Researcher: The binder covers a mostly helical face of a eumetazoan VHS domain-containing protein, along with a neighbouring loop. It is a nanobody, numbered sequentially along its chain, as is the target.

The target sequence is MGKGGGTFERLLDKATSQLLLETDWESILQICDLIRQGDTQAKYAIGAIKKKLMDKNPHVALYGLEVLESVVKNCGPDSP

The starting nanobody is EVQLVESGGGLVQAGDSLRLSCTASGRSIRYLTVAWFRQAPGKEREFVSVIRLYLGSTDYADSVRGRFSISADSAKNTVYLQMNSLKPEDTAVYYCAVSRWLLYDGYDDESEYEHWGQGTQVTVSS

Predicted complex (target, then binder):
Amino acid sequence: MGKGGGTFERLLDKATSQLLLETDWESILQICDLIRQGDTQAKYAIGAIKKKLMDKNPHVALYGLEVLESVVKNCGPDSP
Amino acid sequence: EVQLVESGGGLVQAGDSLRLSCTASGRSIRYLTVAWFRQAPGKEREFVSVIRLYLGSTDYADSVRGRFSISADSAKNTVYLQMNSLKPEDTAVYYCAVSRWLLYDGYDDESEYEHWGQGTQVTVSS
């Protein structure tokens, strides 16, 4: 499930890219969609996002935090 | 940073209509939850209406349902509140507010909103 190349992994890489000039809200909300639809398991998604928080590049880590906050707020306990 | 500017308030007679505008800068309303709240003198601020363009959804407080209509123009980054059949009890300062969260539950909770406009006065005389 976590080998990369899937839709969730592509969106996460895009939303946390060090090349971003501003928060990529479209990609973040699409990640939330995948989790809410059950297409990506929430536990798996949160684990992958947390790895971005440990990235050596502080921009990647900060974008990762934005993704994590959005997943928590938009997909909370009422999501699969 | 998101900034919000409301306009369109005024003094009108009962039965009249007004349209309020809320123009956002700094971020696209396509990905925001945008809501109207209002506060009458001596009362707590209360939810009026919400629009979430990403979800294609709107909702209204029961007290305004059927009389008020919320809409948006994404090209202008502006949200509108059309207020028809106005009553004296609609007299209030109307505030536009935004959240970066979709707020599947809790969009009527003012504490979920991060940025607020300065408000526009609506006064409805009998």

What lies on that surface?

Modeller: One helical stretch of the target presents hydrophobic W25 and L29 among E26, D33 and R36. Another carries E66, E69, S70, K73 and N74, and the loop holds D78, S79 and P80. The nanobody's CDR1 and CDR2 meet the first stretch, while CDR3 reaches across both. All the structures are computer models, and every effect on binding is predicted from them rather than measured.

Researcher: What does D105S, in the binder's CDR3, do?

Modeller: Predicted affinity is higher, and this becomes the running best. D105 sits close to the target's D78, whereas the serine makes no steady contact in this model. The gain probably comes from relieving repulsion between negative charges.

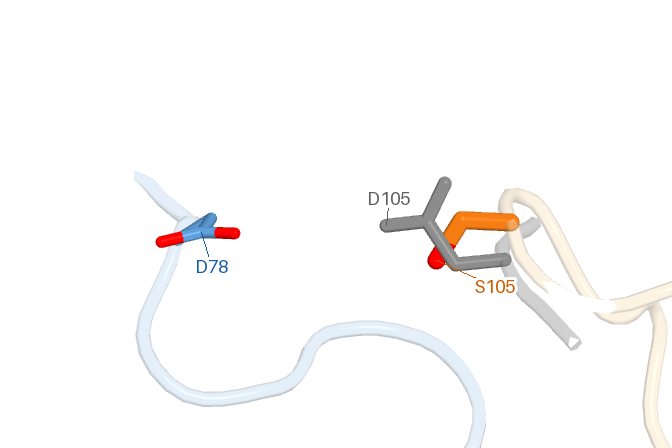
D105S beside the target's D78, with the old side chain gray, the new one orange and target residues blue. The close-ups each come from a single predicted structure, whose polar contacts are dashed; only those that persist from model to model count as bonds in the text.

Researcher: And Y104F, next door?

Modeller: Predicted binding is about the same, so Y104 stays. The tyrosine rests against the target's R36 and N74, and the phenylalanine against R36, S79 and P80. Either ring finds a place by R36, which suggests the hydroxyl matters little.

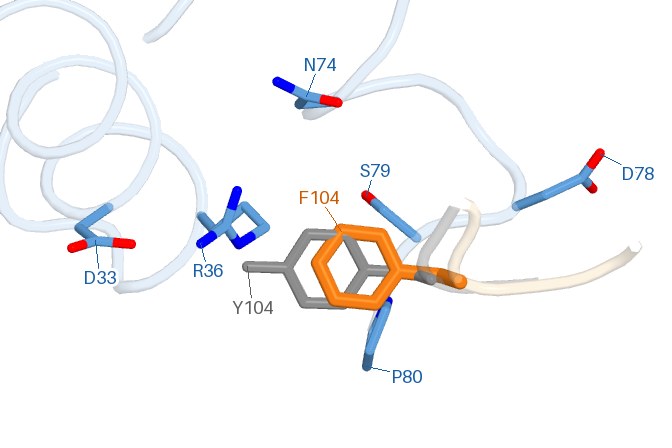
Y104F with the target's R36, N74, S79 and P80.

Researcher: How does R100P/L102D fare in the same loop?

Modeller: It gives a large predicted loss. In the running best, R100 only grazes the target's W25 and E69, while L102 lies against L29 and N74 and hydrogen-bonds to N74 through its backbone. The variant has no reliable docked structure. Proline may distort the loop, and aspartate puts a charge beside hydrophobic L29, but the effects cannot be separated.

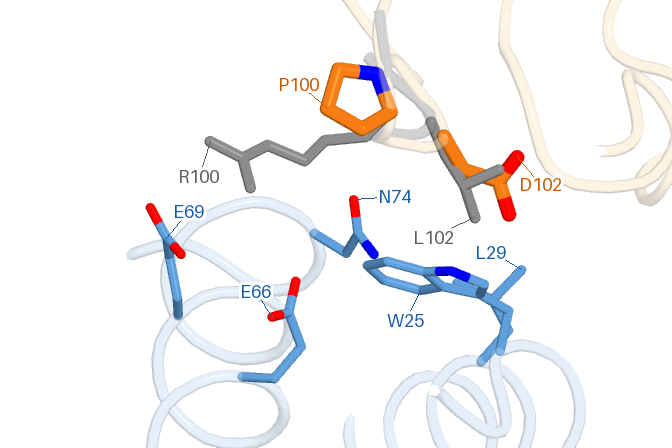
R100P/L102D laid onto the earlier design's pose, with the target's W25, L29, E66, E69 and N74.

Researcher: What about Y31M, in CDR1?

Modeller: Predicted affinity is far lower. Y31 nestles against the target's W25, E26 and L29 and hydrogen-bonds to E26. With methionine, the binder cannot be placed confidently. Hydrophobicity alone seems insufficient here, since a flexible methionine offers neither the flat ring nor the hydroxyl.

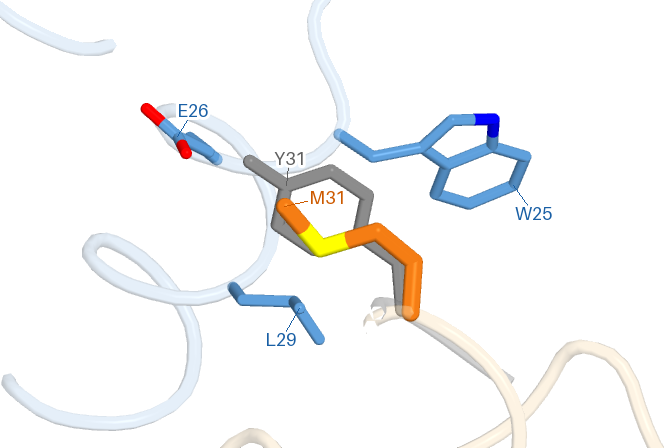
Y31M with the target's W25, E26 and L29.

Researcher: What comes of L102F/E112D, both in CDR3?

Modeller: The pair is expected to hurt badly, and no dependable pose emerges. E112 has no steady target contact in the running best, whereas L102 sits against the target's L29 and N74. That makes the bulkier ring at 102 the likelier cause, though this round does not isolate it.

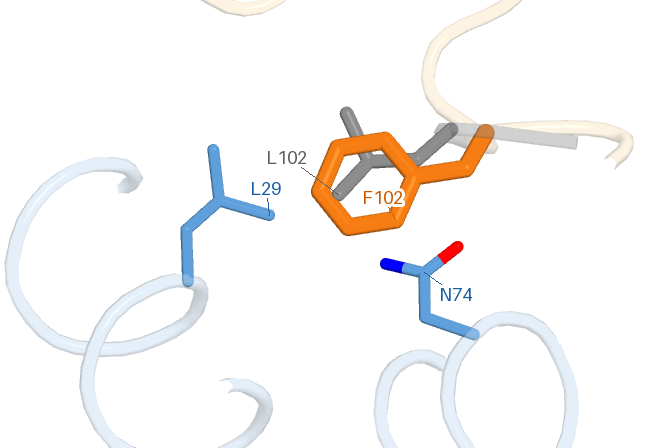
L102F with the target's L29 and N74.

Researcher: How about S28T/L55E, in CDR1 and CDR2?

Modeller: That is a predicted gain, and both mutations join D105S in the running best. Neither position touches the target steadily before or after. Elsewhere, the binder's R100 now settles against the target's W25. The effect may be indirect, but the contacts do not show how it arises or which mutation is responsible.

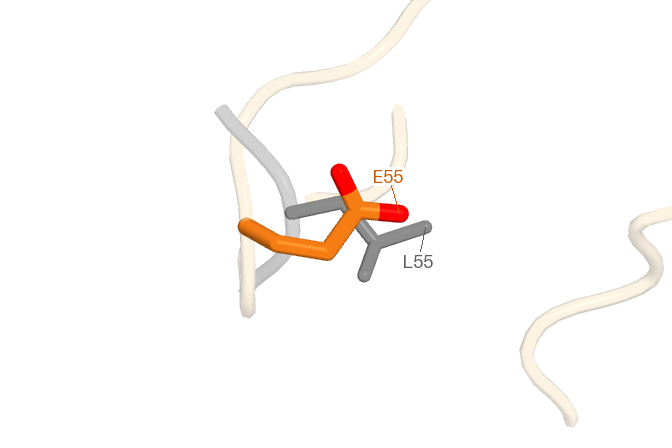
L55E, with no target residue close enough to be drawn.

Researcher: What happens with Y31N/Y54N, in those same loops?

Modeller: Predicted binding is sharply reduced. Y31 covers the target's W25, E26 and L29, and Y54 covers L29 and D33, with hydrogen bonds to E26 and D33 respectively. The variant cannot be docked with confidence. Asparagines can hydrogen-bond, but probably lack the reach and surface to replace the rings flanking L29. Either mutation, or both, could be responsible.

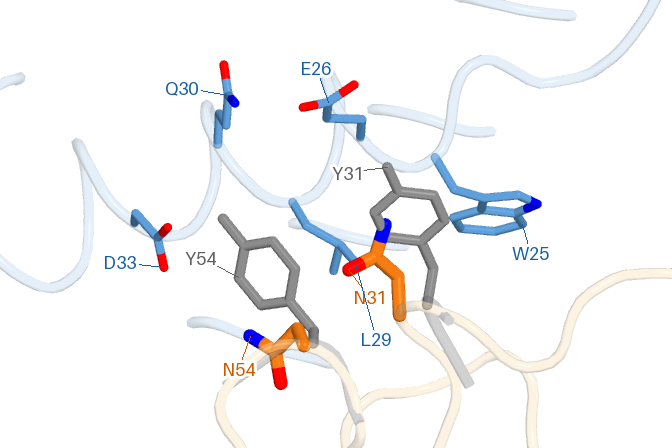
Y31N/Y54N laid onto the earlier design's pose, with the target's W25, E26, L29, Q30 and D33.

Researcher: And Y54D by itself?

Modeller: Predicted affinity falls steeply, leaving no trustworthy pose. Y54 lies on the target's L29 and hydrogen-bonds to D33. Aspartate removes the ring and would bring a negative charge toward that acidic residue, so it plausibly suits neither partner.

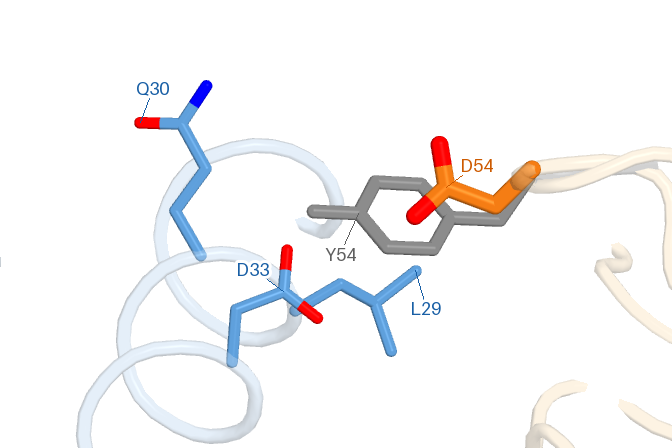
Y54D laid onto the earlier design's pose, with the target's L29, Q30 and D33.

Researcher: What does L102Q do in CDR3?

Modeller: Predicted affinity is lower, so leucine stays. Glutamine keeps the same contacts with the target's L29 and N74, including the backbone hydrogen bond, so no missing contact explains the drop. My inference is that it fits the space, but its polar amide is a poorer neighbour for L29.

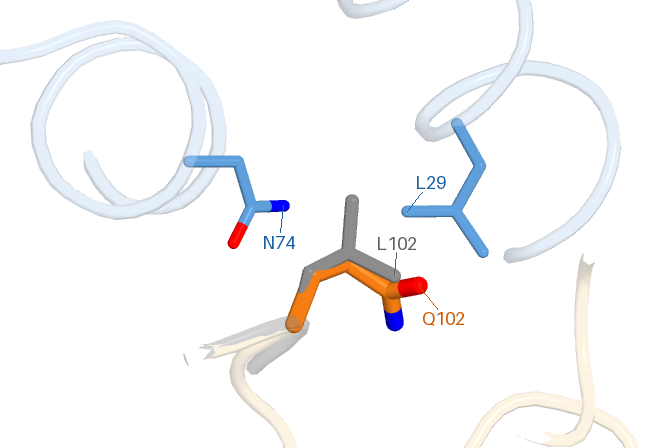
L102Q with the target's L29 and N74.

Researcher: And W101Y, just before it?

Modeller: This mutation is expected to help, and it is carried into the running best. Tryptophan touches the target's W25, E69, S70 and K73, while tyrosine keeps to S70 and K73. The smaller ring may sit more comfortably against that helix, although the contacts alone do not explain the gain.

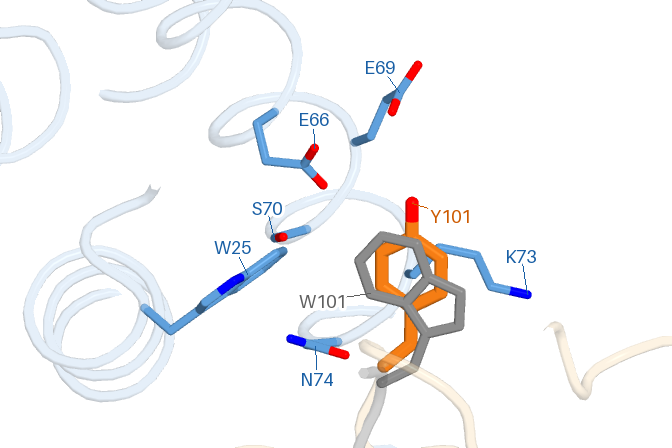
W101Y with the target's W25, E69, S70 and K73.

Researcher: From there, what does Y101A give?

Modeller: A large predicted loss. Y101 leans on the target's S70 and K73, and with alanine the binder has no convincing placement. A ring can lie along the hydrocarbon part of a lysine side chain, and a methyl group is probably too small to supply that surface.

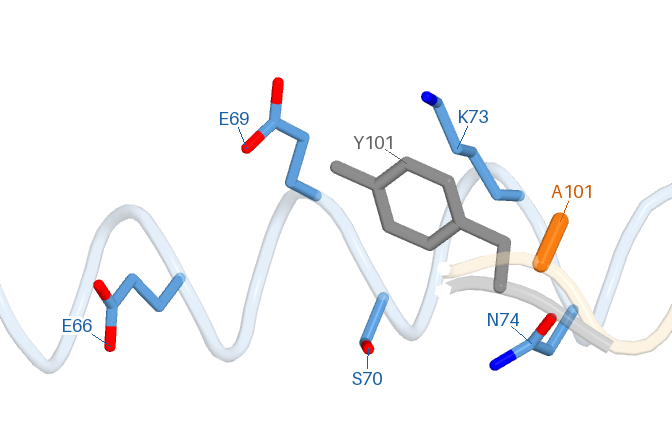
Y101A with the target's E66, E69, S70, K73 and N74.

Researcher: How does Y101R/S105A turn out?

Modeller: Predicted binding is much reduced, and the pose becomes uncertain. In the running best, Y101 meets the target's S70 and K73, and S105 now touches and hydrogen-bonds to D78. Arginine would set a positive charge near K73, while alanine lacks serine's hydroxyl. Both are plausible costs, and their shares are unknown.

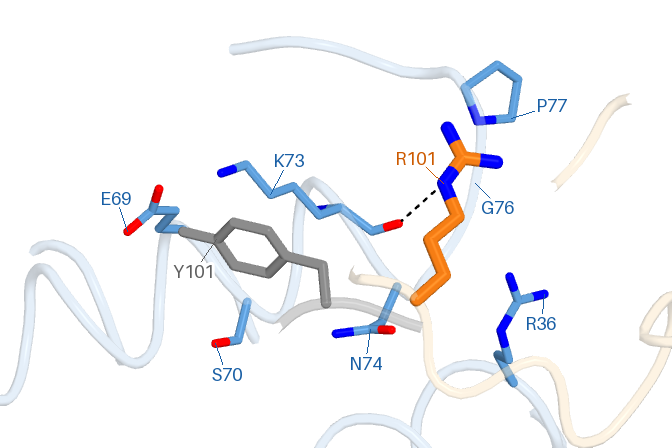
Y101R with the target's R36, E69, S70, K73 and N74.

Researcher: What about E112Q, farther along CDR3?

Modeller: Predicted binding is essentially unchanged, and the running best keeps E112. In that design the glutamate forms a salt bridge with the target's K73, which glutamine replaces with a hydrogen bond. A neutral polar partner appears to serve about as well as a charged one.

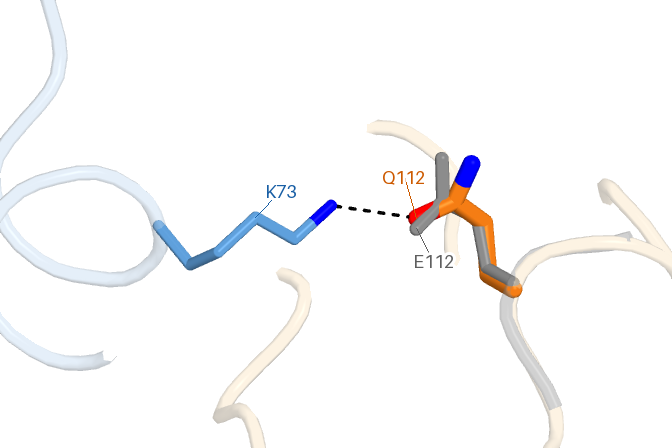
E112Q with the target's K73.

Researcher: What is the effect of Y104G?

Modeller: It is expected to hurt. Y104 lies against the target's R36, S79 and P80, and glycine holds no steady contact. The binder's E55 gains a salt bridge with R36, but that apparently does not make up for the missing ring. Glycine may also loosen the loop.

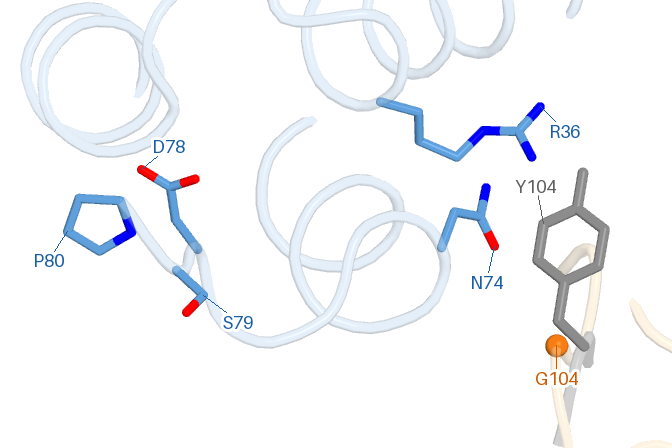
Y104G with the target's R36, N74, D78, S79 and P80.

Researcher: And Y54P, back in CDR2?

Modeller: Predicted affinity is much lower, with no credible docked arrangement. Proline cannot reproduce the tyrosine's reach across the target's L29 or its hydrogen bond to D33, and it may also bend the loop out of shape.

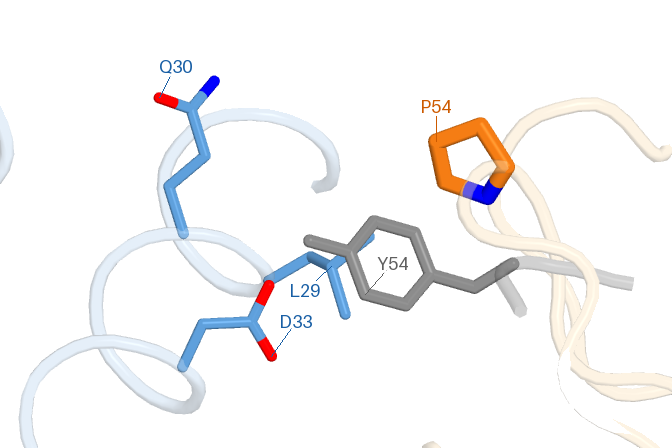
Y54P with the target's L29, Q30 and D33.

Researcher: What do Y54R/L102Y do together?

Modeller: They bring a large predicted loss, and the model settles on no reliable pose. Both original residues touch the target's L29, with Y54 also bonding to D33 and L102 to N74. Arginine could in principle pair with D33, but it gives up the ring, while tyrosine adds bulk at 102. This round cannot tell those effects apart.

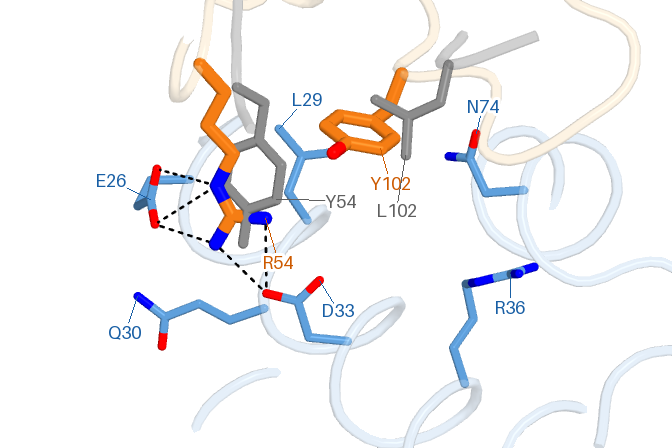
Y54R/L102Y with the target's L29, D33, R36 and N74.

Researcher: How does Y54F compare with the running best?

Modeller: Predicted binding is reduced. Phenylalanine still rests on the target's L29 but loses the contact and hydrogen bond with D33. The binder's Y104 also comes away from S79 and P80. Since the drop is milder than with aspartate or proline, the ring and the hydroxyl both seem to contribute.

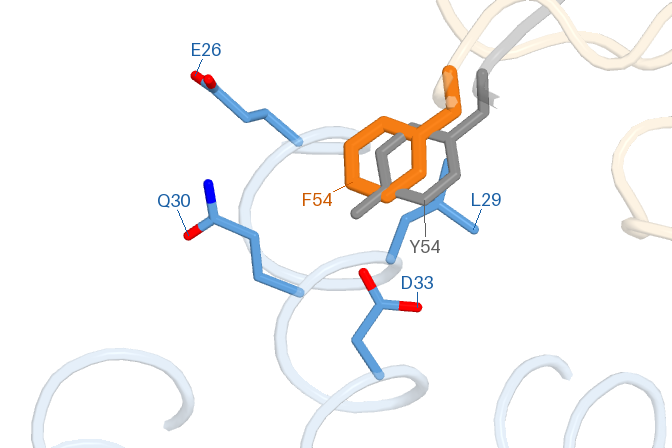
Y54F with the target's E26, L29, Q30 and D33.

Researcher: And L102Y alone?

Modeller: Predicted affinity is far lower, and the binder cannot be confidently positioned. The space leucine fills between the target's L29 and N74 may be too tight for a ring. This mutation could by itself account for the loss with Y54R/L102Y, so that round says little about arginine at 54.

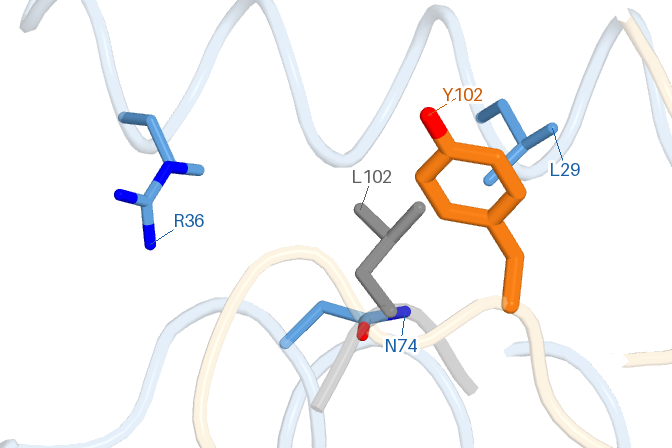
L102Y with the target's L29, R36 and N74.

Researcher: What happens with L102S/Y104L?

Modeller: The predicted loss is large. Serine still touches the target's L29 but loses N74, including the backbone hydrogen bond. Leucine at 104 leaves R36, S79 and P80 and only brushes K73 and N74. The binder's E55 again forms a salt bridge with R36. CDR3 seems to shift out of its seat, though neither mutation can be singled out.

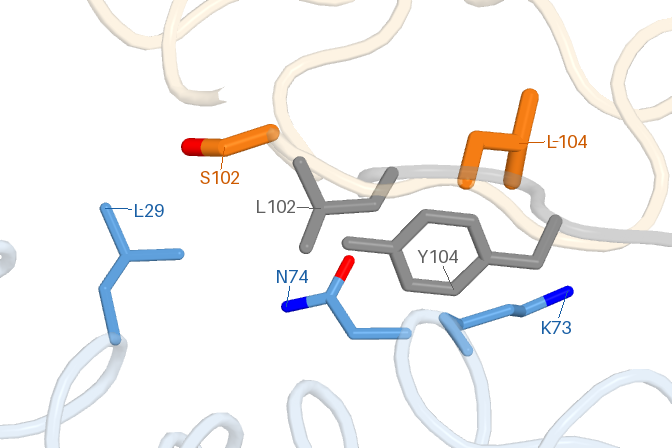
L102S/Y104L with the old binder laid onto the new pose, beside the target's L29, K73 and N74.

Researcher: Which design comes out best overall?

Modeller: The one carrying S28T/L55E/W101Y/D105S. Its predicted affinity is far higher than that of the starting nanobody, and its interface is modelled with confidence.

Its sequence is EVQLVESGGGLVQAGDSLRLSCTASGRTIRYLTVAWFRQAPGKEREFVSVIRLYEGSTDYADSVRGRFSISADSAKNTVYLQMNSLKPEDTAVYYCAVSRYLLYSGYDDESEYEHWGQGTQVTVSS

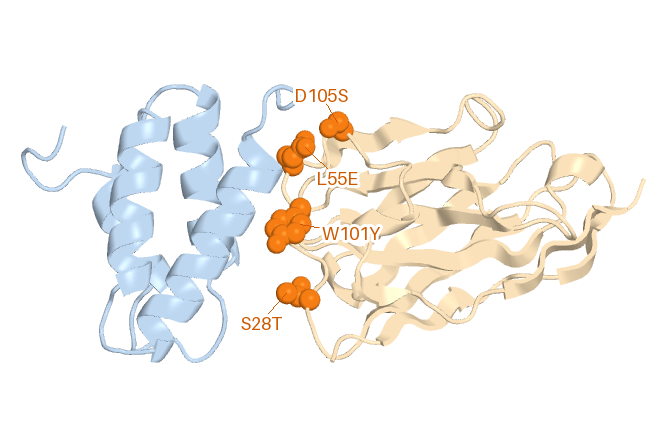
The whole final complex, with the target pale blue, the binder pale orange and side chains that differ from the start as orange spheres.

Researcher: So what does this target want from a binder?

Modeller: The predictions favor surrounding the target's L29 with the binder's Y31, Y54 and L102. Tyrosine at 31 also covers W25 and can hydrogen-bond to E26, and tyrosine at 54 bonds to D33. Position 102 suits a medium-sized hydrophobic side chain, with its backbone bonded to N74. The binder's R27 and R100 also rest on W25, and R100 pairs with E66, though neither arginine is tested alone.

Against the target's S70 and K73, they favor a ring at binder position 101, tyrosine over tryptophan. Position 104 takes tyrosine or phenylalanine beside R36, S79 and P80. Serine at 105 suits D78, and either glutamate or glutamine at 112 suits K73. T28 and E55 are favored as a pair, for unclear reasons.

The predictions argue against acidic side chains facing the target's D33 or D78, replacing the tyrosines at 31 and 54, stripping the ring from 101 or 104, and putting a polar or aromatic side chain at 102.